Substitutions in a minibinder against a Paenibacillus DUF2642 protein

The target was a DUF2642 domain-containing protein from Paenibacillus.

Target sequence: MMGILRLLFKLPDRKRIQILEASLSLLSVRIDHLEQALAFATFPNQDTRNRLNDVIGQYMTIRLHDTIVRGTLIAVADDSLEIEDDQQRHILVPTAKIISVLYESGG

Starting minibinder sequence: NRTFILELEKYIFLIAKNKDGTFDVYRFDKSKPYGKLPEEFDPYKDYFGEDDKRSYKAKTFKAKSKKEVIKFIANS

In silico complex, binder last:
């Protein structure tokens, strides 16, 4: 397969610039998306806590440093989340230990 | 919702909220030979089951607030 660099050398300067600009735009969009996901998932704050309150009752996967907690979000506090697992046990998760949260946002 | 659990790689935490607002906090170290957990150990059943005579009851400390519990878990 020809590399993108080799293809660029065969094109007029205007076309090469257009391809590079499109590539940069796509990478910029991906970076912005990752930054937003990281800000939402890695450290609960006022805005994140408000968003989590809107999804009480949804099933989610919470990644901690050394384990994963799965279950339904029951309550959101300023320093912890309460999760009910599939055995109906209540799990208390400190927000300071949360790396990321995954839940179905669009149903 | 008076009892909570959190299982981490090294520790299992069991937290019981008392009526006076204090919390009894139990931390089990999975690496200790005398405290090795059975493969299907369930701290919820084994500590709060029907038989209060179980030898597993071990209170690590009593916390005066939820913030103390969260800080203890976070520093573990």
């Amino acid at each position: 397969m020809m590399g993108i660099l080799r293809l660029l050398f065969k094109l007029p300067d205007r076309k090469r610039i257009q391809i590079l600009e499109a590539s940069l735009s796509l990478l910029s969009v991906r970076i912005d998306h990752l930054e937003q996901a990281l800000a939402f998932a890695t450290f609960p704050n006022q805005d994140t806590r408000n968003r989590l309150n809107d999804v009480i009752g949804q099933y989610m996967t919470i990644r901690l440093h050394d384990t994963i907690v799965r279950g339904t979000l029951i309550a959101v506090a300023d320093d912890s989340l309460e999760i009910e697992d599939d055995q109906q046990r209540h799990i208390l998760v400190p927000t300071a230990k949360i790396i990321s949260v995954l839940y179905e946002s669009g149903g | 919702n008076r009892t909570f659990i959190l299982e981490l790689e090294k520790y299992i935490f069991l937290i019981a909220k008392n009526k006076d607002g204090t919390f009894d906090v139990y931390r089990f170290d999975k690496s200790k030979p005398y405290g090795k957990l059975p493969e299907e150990f369930d701290p919820y059943k084994d500590y709060f089951g029907e038989d209060d005579k179980r030898s597993y009851k071990a209170k690590t400390f009593k916390a005066k607030s939820k913030k103390e519990v969260i800080k203890f878990i976070a520093n573990s």

All structures and outcomes here were computed by a structure prediction model rather than measured, so real binding may differ.

The first trial checked valine in place of the binder's Tyr47, and in the prediction it looked like a wash. Neither residue, in the binder's first helix, kept a steady contact with the target, so there was apparently little to lose with the aromatic ring. The starting design remained the reference, the best so far and the basis for the next trial.

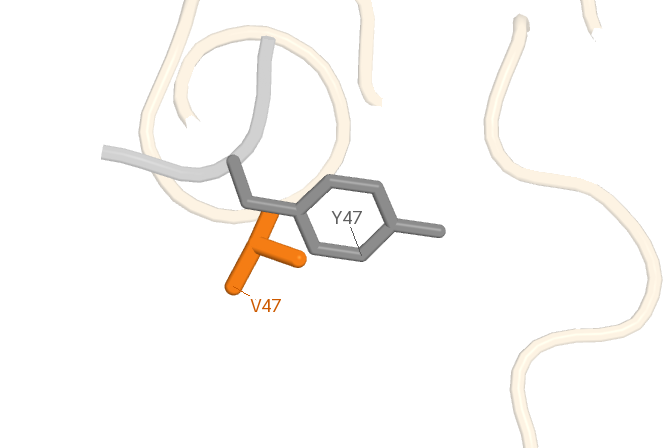
Valine in place of Tyr47, with the old side chain gray and the new one orange; target residues, blue in the close-ups, are too distant to appear here. The close-ups each come from a single predicted structure, whose polar contacts are dashed; a bond that most other predictions lack is treated as absent in the text.

It would seem that glutamate in place of Asn1, together with leucine in place of Lys66, left predicted affinity lower. Asn1 had no lasting contact, but Lys66, in the second helix, hydrogen-bonded to the target's Ser80 and rested against its Leu92. A leucine side chain cannot make that bond, which may explain the loss, although the variant could not be placed reliably on the target and neither substitution was tested alone.

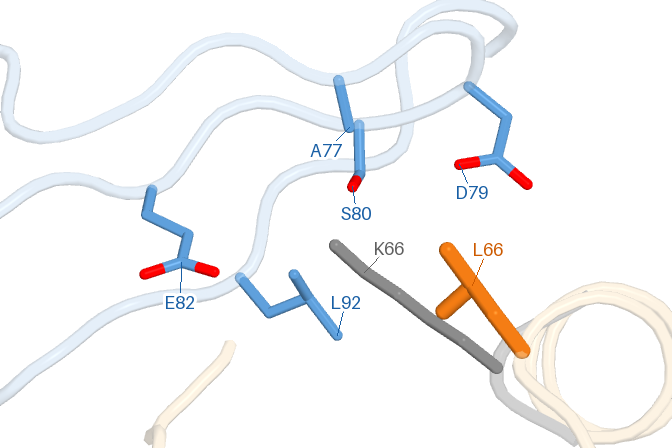
Leucine in place of Lys66, laid onto the reference pose near the target's Ser80, Glu82 and Leu92.

The variant with lysine in place of Ile5 probably bound less strongly, according to the model. Ile5 sat in the binder's first strand, pairing its backbone with the target's His90 and Leu92 while its side chain lay against the target's Ile91. The variant had no dependable docking position. A flexible, charged lysine plausibly suited this hydrophobic strand pairing less well than a branched isoleucine.

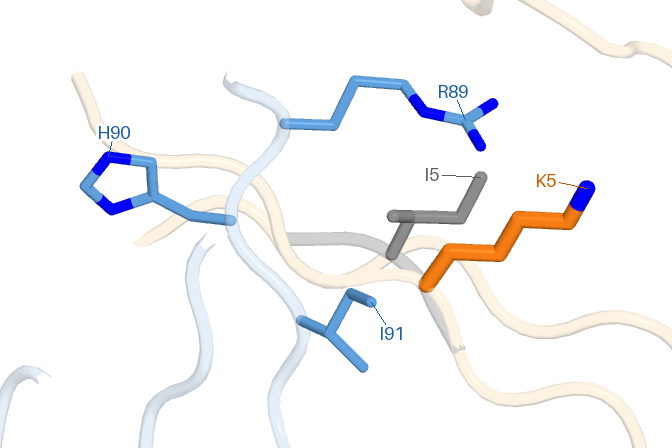
Lysine in place of Ile5, laid onto the reference pose beside the target's Arg89, His90 and Ile91.

Isoleucine in place of Leu8 weakened predicted affinity for the target. Leu8, in the loop after the first strand, leaned on the target's Lys97, whose long hydrocarbon stem can accommodate a nonpolar neighbor. With isoleucine, the binding arrangement became uncertain. The two residues have the same size but branch at different carbons, suggesting that shape mattered here.

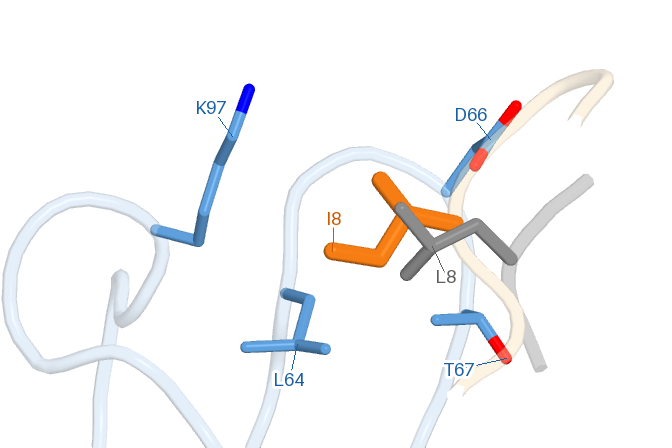
Isoleucine in place of Leu8, with the target's Leu64, Asp66, Thr67 and Lys97.

Tryptophan in place of Glu7 and tyrosine in place of Glu9 were computed to be an unfavorable pair. Glu7, in the first strand, only grazed the target's Thr67. Glu9, in the following loop, lay against the target's Asp66 and made a backbone hydrogen bond to it, despite their shared negative charge. Any relief from that repulsion was apparently outweighed by introducing two bulky rings, though the modelled complex was too uncertain to show how.

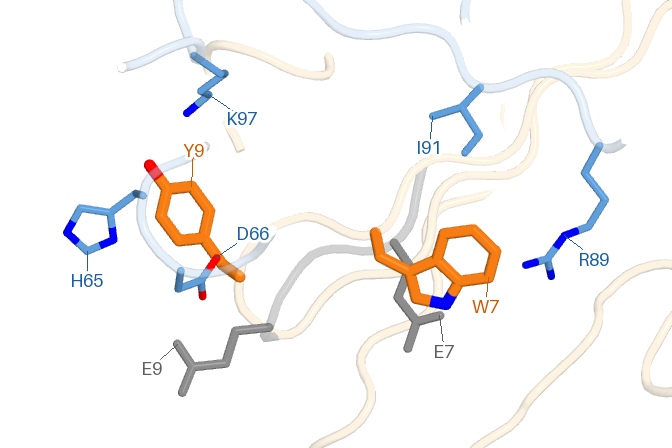
Tyrosine in place of Glu9 and tryptophan in place of Glu7, with target residues including Asp66, Ile91 and Lys97.

The binder with leucine in place of Lys66 and phenylalanine in place of Ala74 was a weaker predicted hit than the reference. Both sites lay in the second helix. The pair again removed the side chain that bonded to the target's Ser80, and put a large ring where alanine had just brushed the target's Lys97. No trustworthy pose emerged, and either substitution could have been responsible.

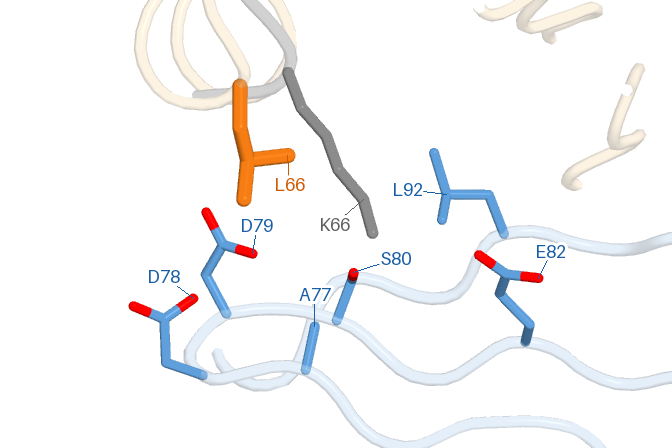
Leucine in place of Lys66, overlaid on the reference pose with the target's Asp79, Ser80, Glu82 and Leu92.

Checked by computation, histidine in place of Glu7 with tyrosine in place of Lys67 looked like a downgrade. Glu7 had only marginal contact with the target's Thr67, as did the second helix's Lys67 with the target's Asp79. The model could not settle on a placement for the variant, and such light contacts did not explain the decline.

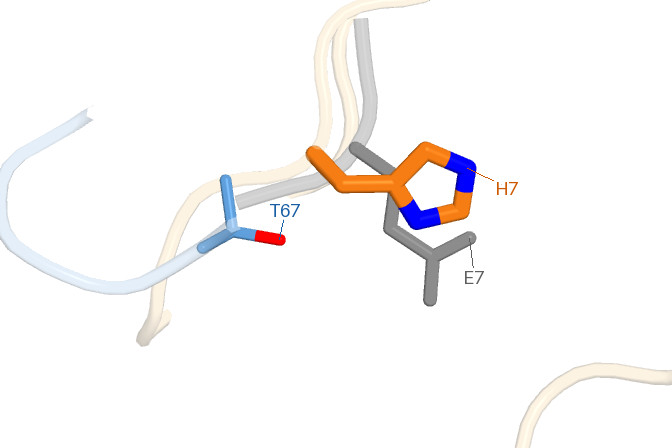
Histidine in place of Glu7, laid onto the reference pose near the target's Thr67.

It would seem that valine in place of Glu7, with proline in place of Ala58, left predicted affinity higher. Val7 still only grazed the target's Thr67, and loop position 58 had no steady contact before or after. Elsewhere, however, the binder's first helix engaged the target's Arg89, through a backbone hydrogen bond from Pro43, packing from Tyr44 and a salt bridge from Asp46. The binder's Ile70 meanwhile lost contact with the target's Asp79 and Ser80. Valine favors strands and proline stiffens loops, so the gain may have come through the binder's shape, though neither could be credited alone. Both were carried into the new reference.

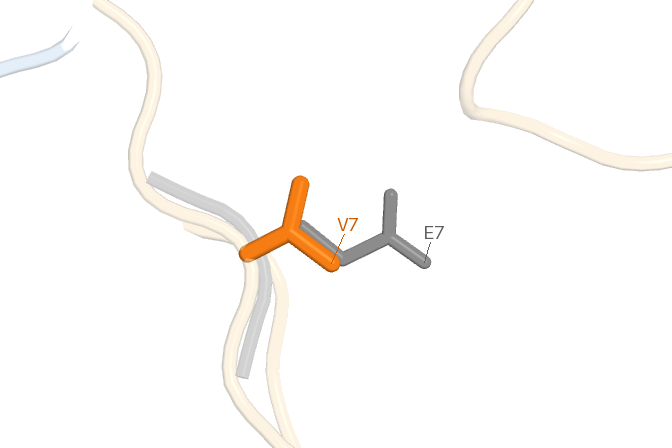
Valine in place of Glu7, with no target residue near enough to be drawn.

The variant with glutamine in place of Pro43 was predicted to bind far more strongly. This first-helix position kept its backbone hydrogen bond to the target's Arg89 and now also packed against it. Glutamine's longer side chain probably covered more of the arginine, and removing proline's backbone constraint may have helped the helix. This variant became the reference.

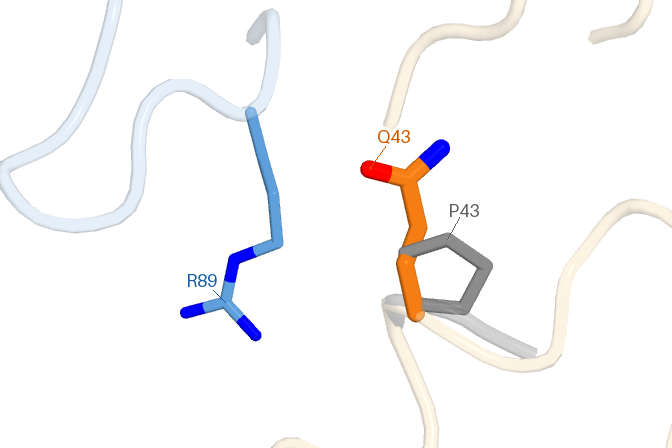
Glutamine in place of Pro43, beside the target's Arg89.

Valine in place of Ile5, with alanine in place of the binder's Val69, improved predicted affinity. Val5 preserved the backbone pairing with the target's His90 and Leu92 and the packing against its Ile91, as might be expected of another branched, hydrophobic residue. Ala69, in the second helix, gave up a faint contact with the target's Leu92, and a hydrogen bond from the binder's Tyr47 to the target's Asp85 also disappeared. These contacts did not account for the gain. Both substitutions joined the reference.

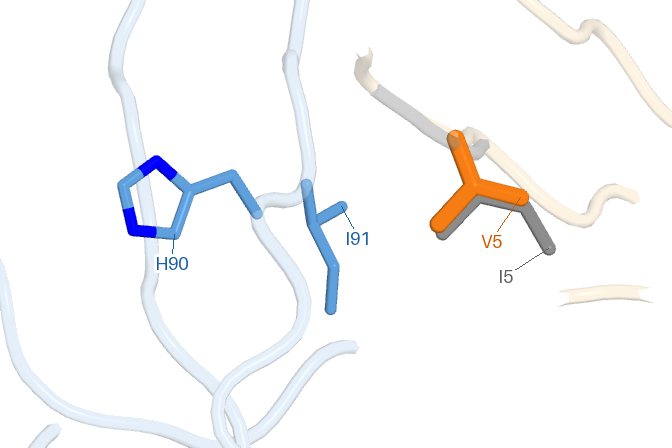
Valine in place of Ile5, with the target's His90 and Ile91.

Glutamate in place of Asp24 and isoleucine in place of Leu37 together had no appreciable effect on predicted binding. These binder positions, in the third strand and a loop respectively, held no steady contact with the target in either form, and both substitutions conserved the side chain's chemistry. The reference stood.

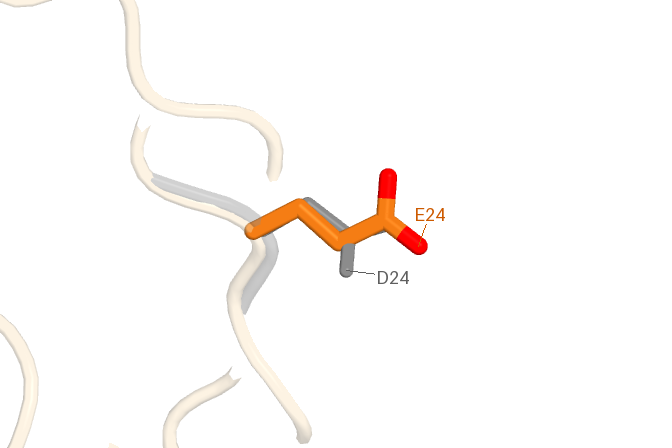
Glutamate in place of Asp24, with no target residue close enough to show.

The binder with lysine in place of Glu39 was a predicted hit comparable to the reference. Neither residue at this loop position engaged the target consistently, which probably explained why even a charge reversal made little difference. It was not kept.

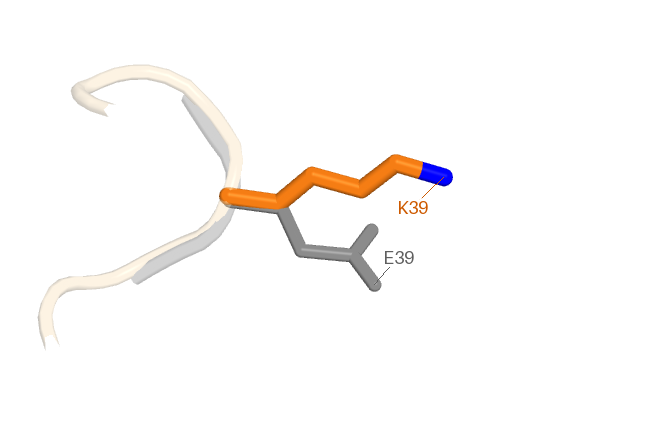
Lysine in place of Glu39, with no target residue within drawing range.

Checked in the model, isoleucine in place of Val5 with valine in place of Ile70 looked like an even trade. The restored Ile5 kept the backbone pairing with the target's His90 and Leu92, though here without packing against its Ile91. In the second helix, Val70 met the same target residues that Ile70 did in the current reference: Asp79, Ser80, Leu92 and Pro94. Both sites seemed to tolerate either branched residue, and the reference was unchanged.

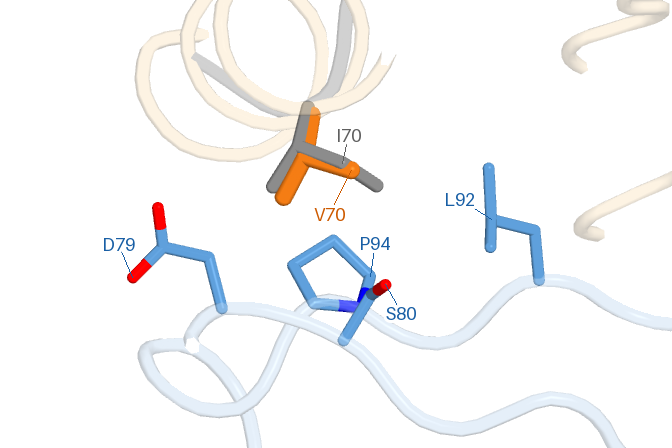
Valine in place of Ile70, with the target's Asp79, Ser80, Leu92 and Pro94.

It would seem that tyrosine in place of Leu6, with aspartate in place of Ser76, left predicted affinity far lower. Leu6, in the first strand, rested on the target's Pro94, and tyrosine also reached the target's Leu64 and Val93. Position 76, at the binder's end, only skimmed the target's Lys97 either way. That lysine gained packing and a backbone hydrogen bond from the binder's Ala74 but lost its contact with the binder's Leu8. The larger ring may have disturbed the local fit, though its effect was not isolated. More contacts did not mean a better design.

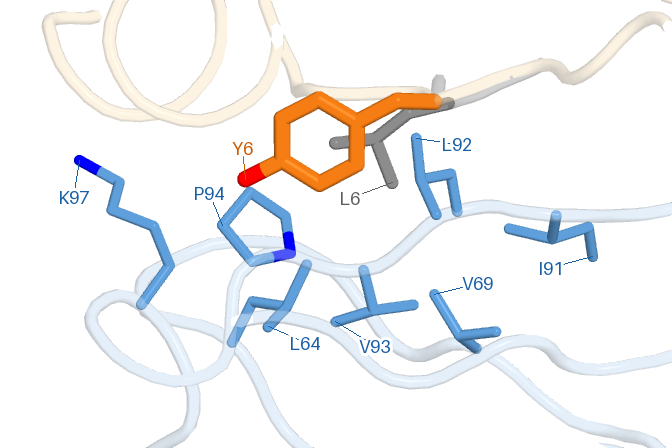
Tyrosine in place of Leu6, among target residues including Leu64, Val93, Pro94 and Lys97.

The variant with threonine in place of Val5 and glutamine in place of Asp46 was expected to bind far less strongly. Threonine resembles valine in shape but brought a polar hydroxyl to the position facing the target's Ile91, while neutral glutamine could not retain Asp46's salt bridge with the target's Arg89. Either or both could have hurt, and the variant's placement was too doubtful to say more.

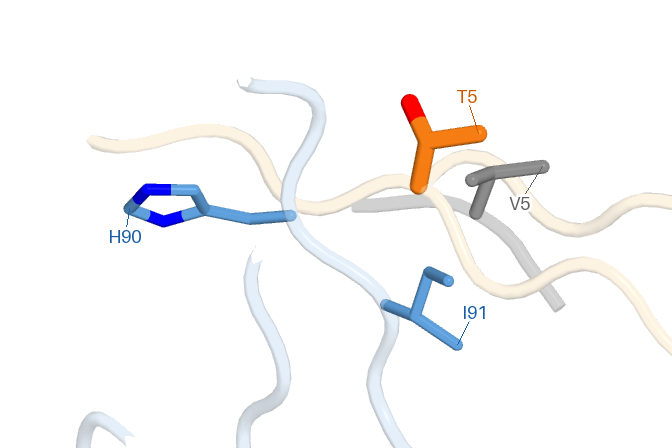
Threonine in place of Val5, laid onto the reference pose beside the target's His90 and Ile91.

Glutamine in place of Val7, with phenylalanine in place of Ala74, greatly weakened predicted affinity. Position 7 stayed in glancing contact with the target's Thr67. Ala74 had sat lightly by the target's Pro94, Ala96 and Lys97, and phenylalanine pressed against the latter two. Meanwhile the binder's Ile73 came away from the target's Pro94, and the binder's Tyr47 lost a hydrogen bond to the target's Arg89. The ring may have shifted the second helix, although losing the strand-friendly valine could also have mattered.

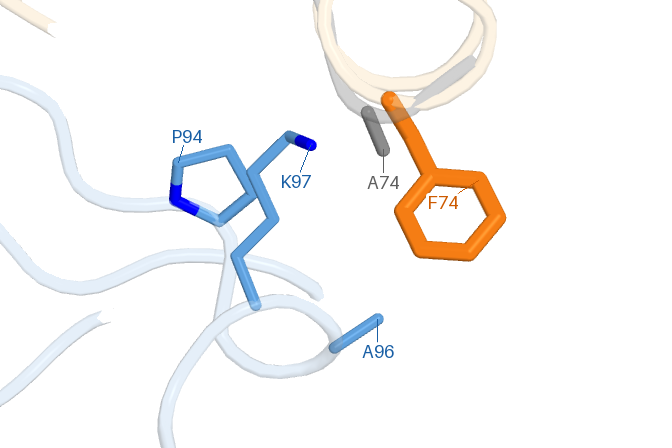
Phenylalanine in place of Ala74, with the target's Pro94, Ala96 and Lys97.

Tryptophan in place of Tyr47 and valine in place of Ala74 were together unfavorable for predicted binding. Tyr47, dispensable in the first trial, by now both packed against and hydrogen-bonded to the target's Arg89, and tryptophan kept only the packing. Val74 settled against the target's Pro94 and Ala96, and the binder's Glu9 regained its backbone hydrogen bond to the target's Asp66. However, the binder's Ile73 again lost its contact with Pro94, suggesting that extra bulk at position 74 displaced its neighbor.

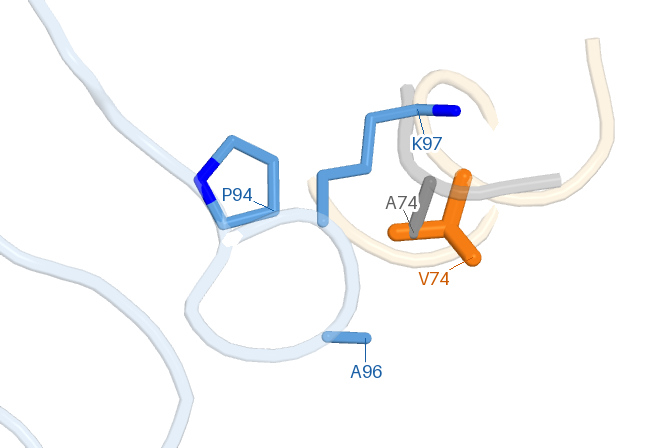
Valine in place of Ala74, with the target's Pro94, Ala96 and Lys97.

The best design overall was the reference established in the tenth trial, carrying Val5, Val7, Gln43, Pro58 and Ala69. It was predicted to be far better than the start, with a confidently modelled interface.

Final sequence: NRTFVLVLEKYIFLIAKNKDGTFDVYRFDKSKPYGKLPEEFDQYKDYFGEDDKRSYKPKTFKAKSKKEAIKFIANS

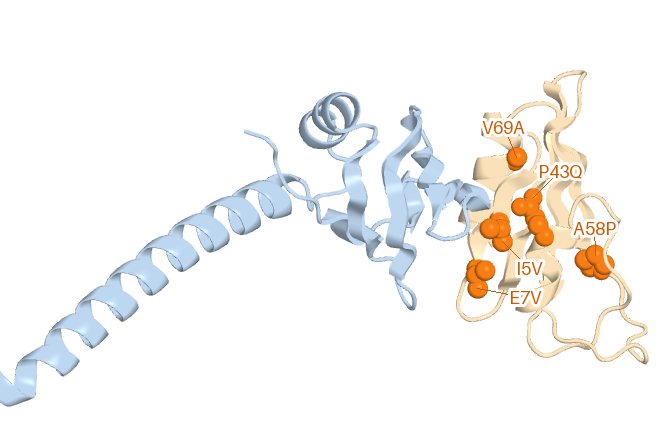
The whole final complex, with the target pale blue, the binder pale orange and the side chains that differ from the start as orange spheres.

Against this target, the predictions favored a binder strand that paired with the target's His90 and Leu92, with valine or isoleucine at position 5 facing the target's Ile91. Hydrophobic binder residues flanked it: Phe4 against the target's Glu82, His90 and Leu92, Leu6 against its Pro94, and Leu8 against its Lys97. The second helix contributed a branched hydrophobic residue at position 70, Ile73 on the target's Pro94, and a positive Lys66, which ended in a salt bridge with the target's Glu82.

They also favored surrounding the target's Arg89 with the binder's first helix, using glutamine at 43, tyrosines at 44 and 47, and a negative charge at 46. Gln43 was the only gain traced to a single substitution. The predictions disfavored lysine at binder position 5 and isoleucine at 8. With less certainty, because the substitutions came in pairs, they argued against threonine at 5, aromatic rings at 6, 7 and 9, leucine at 66, anything bulkier than alanine at 74, and giving up the polar bonds to the target's Arg89.